# Nanobody design against a bacterial thioesterase domain-containing protein

Target sequence: MTEPQSLSGSNLEQLGVQRGLAEHLGITFREASGTRVVAQMPVQPQVHQPFGILHGGASVVLAESVASTGAYLSVRDRGMLAVGLEINANHLRSVASGTVTATGTPIFQGRTTEVWSVEIADERGKLICVSRCTLAIIPMPEGAQPG

Starting nanobody, numbered sequentially like the target: QVQLQESGGGLVMTGGSLRLSCAVSGRTSNFPIRAWFRQAPGKEREFVSGMNLRSGSTYSADSVKDRFTISRDKTKNTVYLQMNSLKPEDTAVYYCAAIEPLPAGVTLSPVTRDYWGQGTQVTVSS

The two are predicted to dock like this:
């Protein structure tokens, strides 16, 4: 099986499913499950801070995207949704170009909360950011209001 | 865990109309997208029309947007495809799908989850 055979990203947007911040930053996933998520983000001008290095906030978007995806995948068969509750991050090394890779794994997966650890590395494998993200596990909303 | 049943297909003359139905049962909370696809002999399956049950948004392919309308009946958990002004090129097996929208960029099999019906044949004769 090739790429998704149902809907493209543009078709989803036309149906009111926002492509969101992760898409705008170029975040792509290489691995995604309820126990491990790997994603990448190119370091280009739209994610730079004013002095030309990767903005710490963009790293946090990457980390939260990784953690929230993993948590959702771990609970979706129970009819649940994962929403961000808290994220913290330490920015350990600057990077100005190339691609950064985030790897997320769960620390704790409880009934109403999950905590995920996310590490972000540069192309040389050097750690540039460590993060923890707490997600609240809530019931999937039934029926949405018309759009 | 999610089951879809299409109905309403058949033989119709050029210029005629048909209404397809897709009844959905099972756990559907994670699957707010309903969509119709079609596949003609020797061609790839193509998107026809879809609806986001949470927002109410609808979208149809350019080739059918003036002739086909998607709608829903909340009380029966059923979506419809009203097909008007049918043409021979609309001849195909029509499939209903329930689709889970995943975060942008998460398209990895087996992570993506779509449920499909068995299909209903629509034949448009001259």
């Amino acid at each position: 099986m090739t790429e998704p055979q149902s809907l493209s990203g543009s078709n989803l947007e036309q149906l009111g499913v926002q492509r969101g911040l992760a898409e705008h930053l170029g975040i792509t996933f290489r691995e995604a499950s309820g126990t491990r998520v790997v994603a990448q983000m190119p370091v280009q001008p739209q994610v730079h801070q004013p002095f030309g290095i990767l903005h710490g906030g963009a790293s946090v978007v990457l980390a939260e995207s990784v953690a929230s995806t993993g948590a959702y995948l771990s609970v979706r068969d129970r009819g649940m949704l994962a929403v961000g509750l808290e994220i913290n991050a330490n920015h350990l090394r600057s990077v100005a170009s190339g691609t950064v890779t985030a790897t997320g794994t769960p620390i704790f997966q409880g009934r109403t909360t999950e905590v995920w650890s996310v590490e972000i590395a540069d192309e040389r494998g050097k750690l540039i950011c460590v993060s923890r993200c707490t997600l609240a596990i809530i019931p999937m909303p039934e029926g949405a209001q018309p759009g | 865990q999610v089951q879809l049943q299409e109905s309403g297909g058949g033989l119709v003359m050029t210029g005629g109309s048909l209404r397809l139905s897709c009844a959905v049962s099972g756990r559907t909370s994670n699957f707010p997208i309903r969509a119709w696809f079609r596949q003609a002999p020797g061609k790839e399956r193509e998107f026809v029309s879809g609806m986001n049950l949470r927002s109410g948004s609808t979208y149809s392919a350019d080739s059918v947007k003036d002739r086909f309308t998607i709608s829903r009946d909340k009380t029966k958990n059923t979506v419809y495809l009203q097909m008007n002004s049918l043409k021979p090129e609309d001849t195909a097996v029509y499939y209903c799908a329930a689709i889970e929208p995943l975060p942008a960029g998460v398209t990895l099999s087996p992570v993506t989850r779509d449920y499909w019906g068995q299909g209903t044949q629509v034949t448009v004769s001259s």

Every structure and every effect on binding here is a computer prediction, not a measurement.

## N30→E and G56→Q

Is the nanobody predicted to bind better with N30→E and G56→Q? No, far worse, so the starting design remains the reference.

In the binder's CDR1, N30 hydrogen-bonds to the backbone of target R76 and rests against target M140, while G56 in CDR2 has no steady contact. Glutamate lacks asparagine's side-chain hydrogen-bond donor, which may matter, but the candidate has no reliable pose in which to check this.

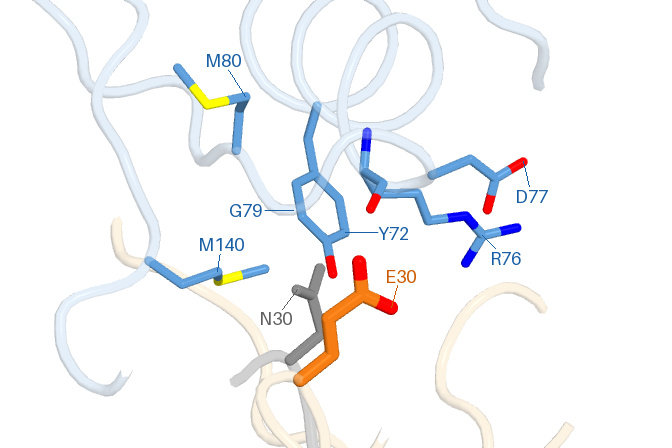
N30→E near target R76 and M140, with the old side chain gray, the new one orange and target residues blue. Each close-up shows one of several predicted models, with close polar atoms joined by dashes; some don't hold up in repeat predictions, and the text doesn't count them.

## Y59→K and L102→F

Do Y59→K and L102→F tend to improve or spoil predicted binding? They spoil it badly.

Binder Y59 in CDR2 lies against target N11, Q14 and L15, and L102 in CDR3 meets target Y72. Lysine trades a broad ring for a flexible, charged chain, and phenylalanine needs more room than leucine. Either could disturb the fit, but the candidate's placement is too uncertain to tell.

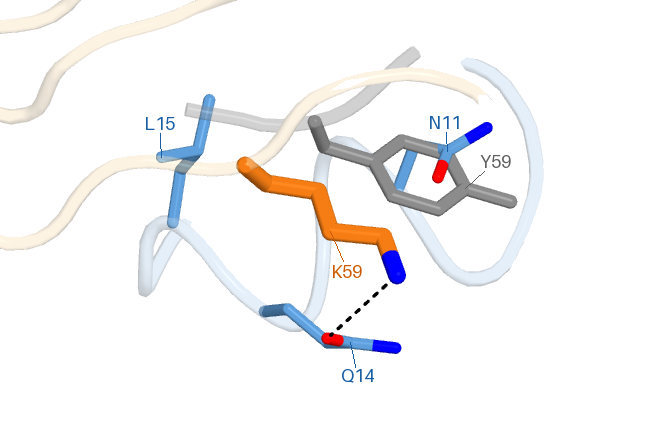
Y59→K with target N11, Q14 and L15.

## M51→N and L108→E

Is the candidate with M51→N and L108→E a predicted improvement over the reference? No, it is on par, and neither replacement is kept.

Binder position 51 in CDR2 only grazes target L15, as methionine or asparagine. L108 in CDR3 leans on target E31, whereas E108 finds no steady partner, perhaps because like charges repel. Binder I33 also loses target L15. These contacts appear dispensable in this pose.

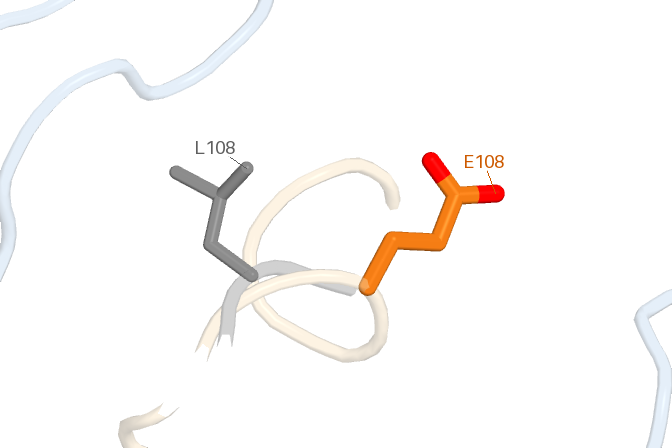
L108→E, with the old binder laid onto the new pose and no target residue close enough to draw.

## G50→W and R113→N

Is the candidate with G50→W and R113→N predicted to bind more strongly? No, it appears to bind much more weakly.

Binder G50 in CDR2 just brushes target L15, and there may be no room for tryptophan. R113 in CDR3 forms a salt bridge with target D77 and lies against target R76 despite their like charges. Neutral asparagine cannot make that bridge. With no dependable pose, both explanations remain conjecture.

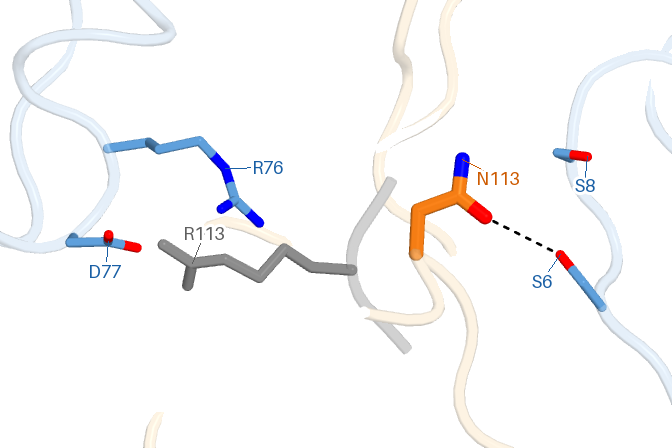
R113→N with target S6, S8, R76 and D77.

## I99→V and R113→N

What is the verdict on I99→V with R113→N: tighter, looser or the same predicted binding? Looser.

Binder I99 in CDR3 sits against target S6 and L7, and valine offers one carbon less to reach them. Again, no convincing pose emerges. Both candidates carrying N113 fall behind, suggesting that the bridge to target D77 is useful, though each has a second replacement.

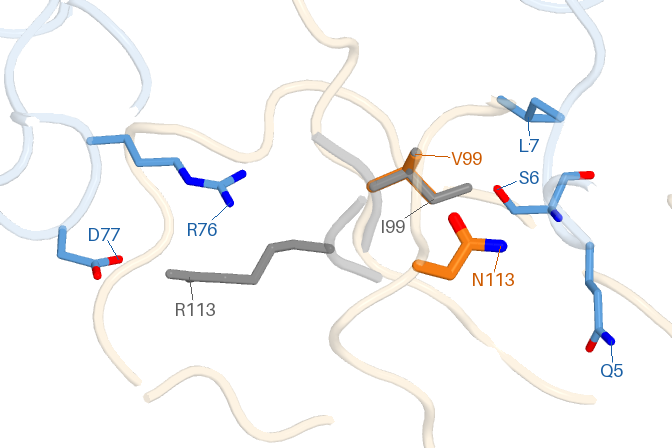
R113→N and I99→V laid onto the earlier design's pose, with target Q5, S6, L7, R76 and D77.

## N30→Y and S57→F

Does the modelled nanobody bind better with N30→Y and S57→F? Yes, far better, and this candidate becomes the reference.

Binder Y30 keeps asparagine's contact with target M140 and a hydrogen bond to the target R76 backbone. It adds a bond to the backbone of target M80 and packs against target Y72, R76 and G79. A ring tipped with a hydroxyl seems well suited to this mix of nonpolar surface and exposed backbone. In CDR2, S57 touches target L15, but F57 has no steady contact.

The pose also shifts: binder F37 and F47 gain target L15 as N52 lets go of it, and Y59 reaches target G16. The contacts point to Y30, but the two replacements are not tested separately.

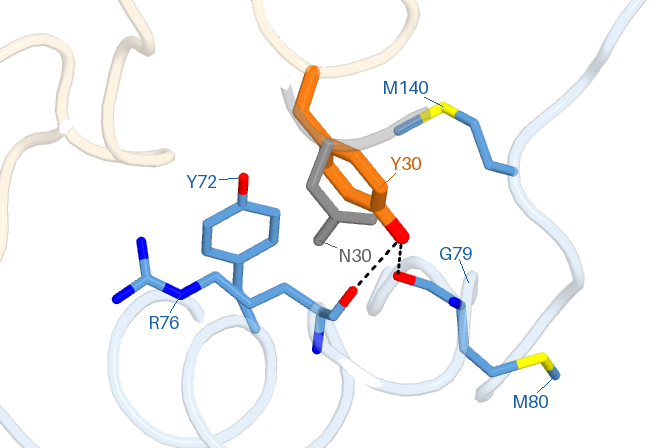
N30→Y with target Y72, R76, G79, M80 and M140.

## S29→Q and L102→N

Are S29→Q and L102→N expected to help or harm binding? They are expected to harm it greatly.

Binder S29 in CDR1 fits against target M140, where glutamine would need more space. Asparagine at 102 takes away the hydrophobic side chain that meets target Y72. These are only possible causes, since the candidate cannot be placed with confidence.

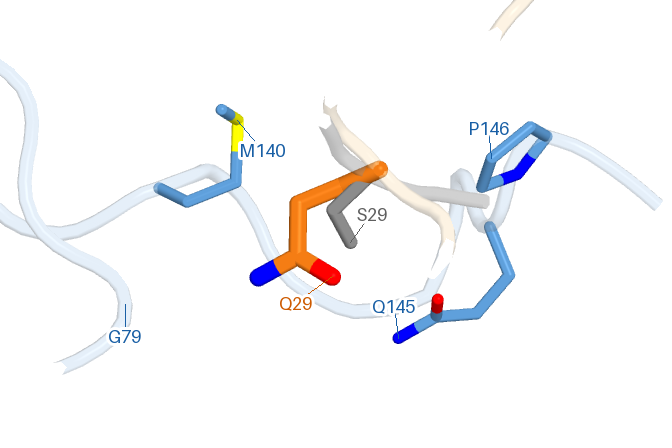
S29→Q with target G79, M140, Q145 and P146.

## P101→T and P103→W

Do P101→T and P103→W improve on the reference in the prediction? No, they are a large step backward.

In the binder's CDR3, P101 skims target Q18 and Y72, and T101 only skims target V17. P103 nestles against target S68, T69 and Y72, while W103 lands on target L81 and M140 instead. The pose moves, and binder F37 and F47 lose target L15. Removing two prolines may loosen a loop whose shape matters more than added hydrophobic area.

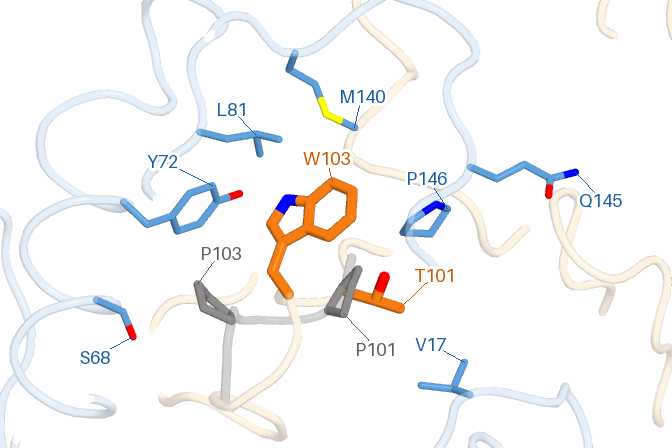
P103→W and P101→T with target V17, S68, Y72, L81 and M140.

## Y30→F and R54→F

Is stronger binding predicted with Y30→F and R54→F? No, it appears weaker.

Binder F30 covers much the same surface as tyrosine but, lacking the hydroxyl, makes neither hydrogen bond to the backbone of target R76 and M80. In CDR2, R54 grazes target M140 and A144 to P146, while F54 settles on target A144. The pose shifts, taking binder F37 and F47 off target L15. The missing hydrogen bonds are a plausible cause.

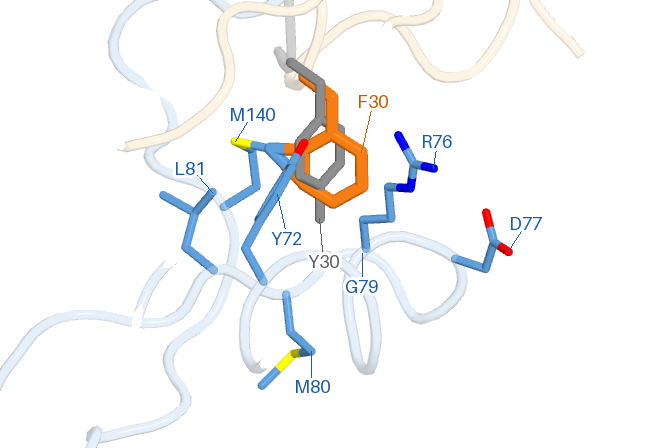
Y30→F with target Y72, R76, G79, M80 and M140.

## Y30→F and Y59→T

Is computed binding tighter, looser or unchanged with Y30→F and Y59→T? Much looser.

Binder F30 again packs without the two hydrogen bonds. Y59 spans target G16 and V17, whereas the smaller threonine meets target L15. In the altered pose, binder I33 loses target V17 and F37 loses target L15. Both F30 candidates trail the reference, which supports a role for the hydroxyl without isolating it.

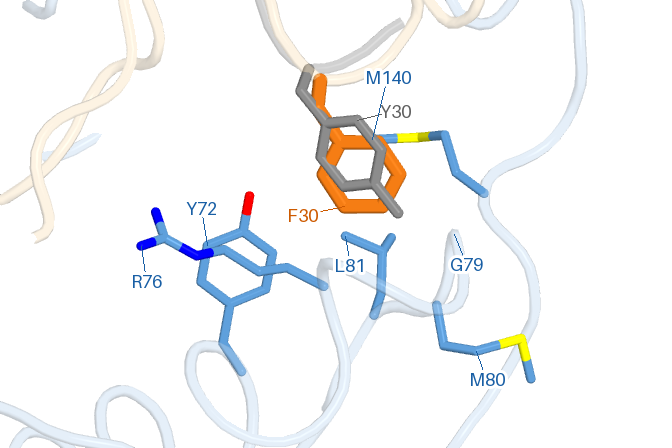
Y30→F with target Y72, R76, G79, M80, L81 and M140.

## G105→H and L108→M

Should G105→H and L108→M give better binding, according to the prediction? No, far worse.

Binder position 105 in CDR3 has no steady contact either way. L108 now lies against target F29, E31 and A32, and methionine holds none of them. The pose changes, and binder V106 also leaves target F29. Since L108→E was tolerated in the earlier design, either leucine matters more in this reference or the loop needs glycine's flexibility at 105.

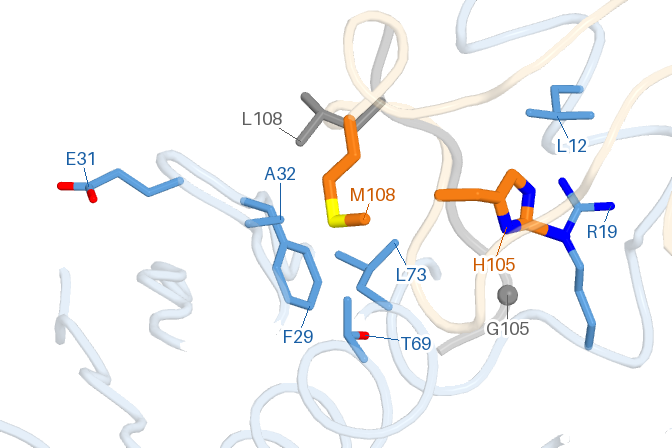
L108→M and G105→H with target F29, E31, A32, T69 and L73.

## S29→V and I99→Y

Do S29→V and I99→Y tend to strengthen or weaken modelled binding? They weaken it sharply.

Binder V29 gives up serine's contact with target M140 and barely reaches target P141 and Q145. In the reference, I99 meets target L12 and L15, but Y99 lies on target L7. Binder F37 and F47 also slip off target L15, so the larger ring may be displacing this hydrophobic cluster.

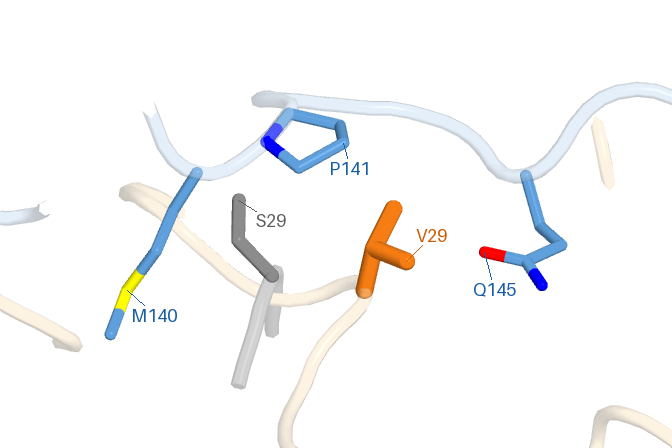
S29→V with target M140, P141 and Q145.

## Y30→R and D114→E

Is the candidate with Y30→R and D114→E a predicted advance on the reference? No, it is a major setback.

Binder R30 gains a salt bridge to target D77 and still touches target R76 and M140. However, it loses tyrosine's hydrogen bonds and brings a positive charge close to target R76. In CDR3, D114 has no steady contact in the reference, while E114 hydrogen-bonds to target S6. The new polar contacts apparently cannot offset the losses, which include binder F37 and F47 leaving target L15 as the pose shifts.

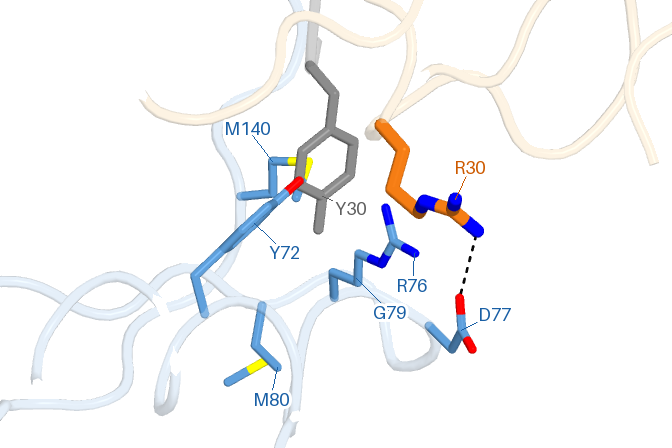
Y30→R with target Y72, R76, D77, M80 and M140.

## S29→H and R54→F

Is the nanobody expected to bind more strongly with S29→H and R54→F? No, more weakly.

Binder H29 leaves target M140 for E142 and G143, hydrogen-bonding to the G143 backbone. F54 keeps only a glancing contact with target A144, and binder W116 gains target P4. These contacts do not clearly explain the decline.

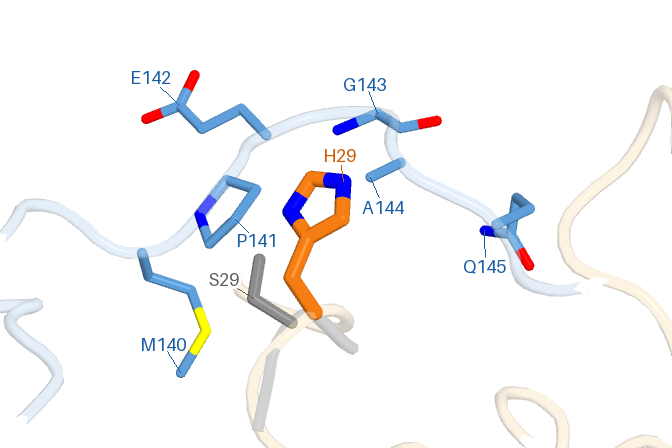
S29→H with target M140, E142 and G143.

## P110→G and D114→S

What is the predicted verdict on P110→G and D114→S: tighter, looser or the same? Tighter, and both replacements are kept.

Neither original CDR3 residue has a steady contact in the reference. Binder G110 now brushes target S6, while S114 makes hydrogen bonds to the backbone of target Q5, including one from its own backbone. Binder Y115 gains target P4, F57 gains target V17, and the R45 backbone bonds to target N11, although I99 loses target L12. A more flexible loop and a small, neutral side chain may together let the target's N-terminal segment lie closer.

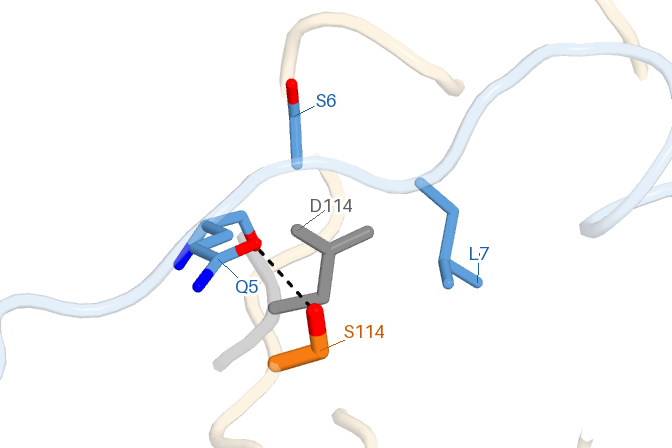
D114→S with target Q5, S6 and L7.

## What the predictions favor

The best design carries N30→Y, S57→F, P110→G and D114→S. It is predicted to bind far better than the start, with moderate confidence in its interface.

Its sequence: QVQLQESGGGLVMTGGSLRLSCAVSGRTSYFPIRAWFRQAPGKEREFVSGMNLRSGFTYSADSVKDRFTISRDKTKNTVYLQMNSLKPEDTAVYYCAAIEPLPAGVTLSGVTRSYWGQGTQVTVSS

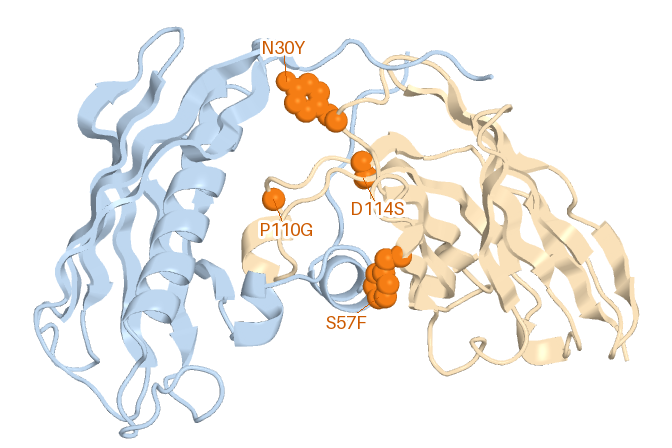
The final complex, with the target pale blue, the binder pale orange and side chains that differ from the start as orange spheres.

Because replacements come in pairs, preferences at single positions are inferences. The clearest is for tyrosine at binder position 30, with its ring against target Y72, R76, G79 and M140 and hydrogen bonds to the target backbone. Around target L15 to V17, the predictions favor hydrophobic and aromatic side chains at binder I33, F37, F47, F57, Y59 and I99.

In the binder's CDR3, they favor leucine at 102 against target Y72, and charged partners for target R76 and D77, supplied by E100 and R113. Small residues at 110 and 114 suit the target's N-terminal segment, as serine at binder 29 suits target M140.

The predictions discourage enlarging binder position 29, giving up the hydroxyl at 30, replacing prolines 101 and 103 together, or removing the charge at 113. An extra salt bridge or hydrogen bond is no assurance of better predicted binding, especially when binder F37 and F47 lose their hold on target L15.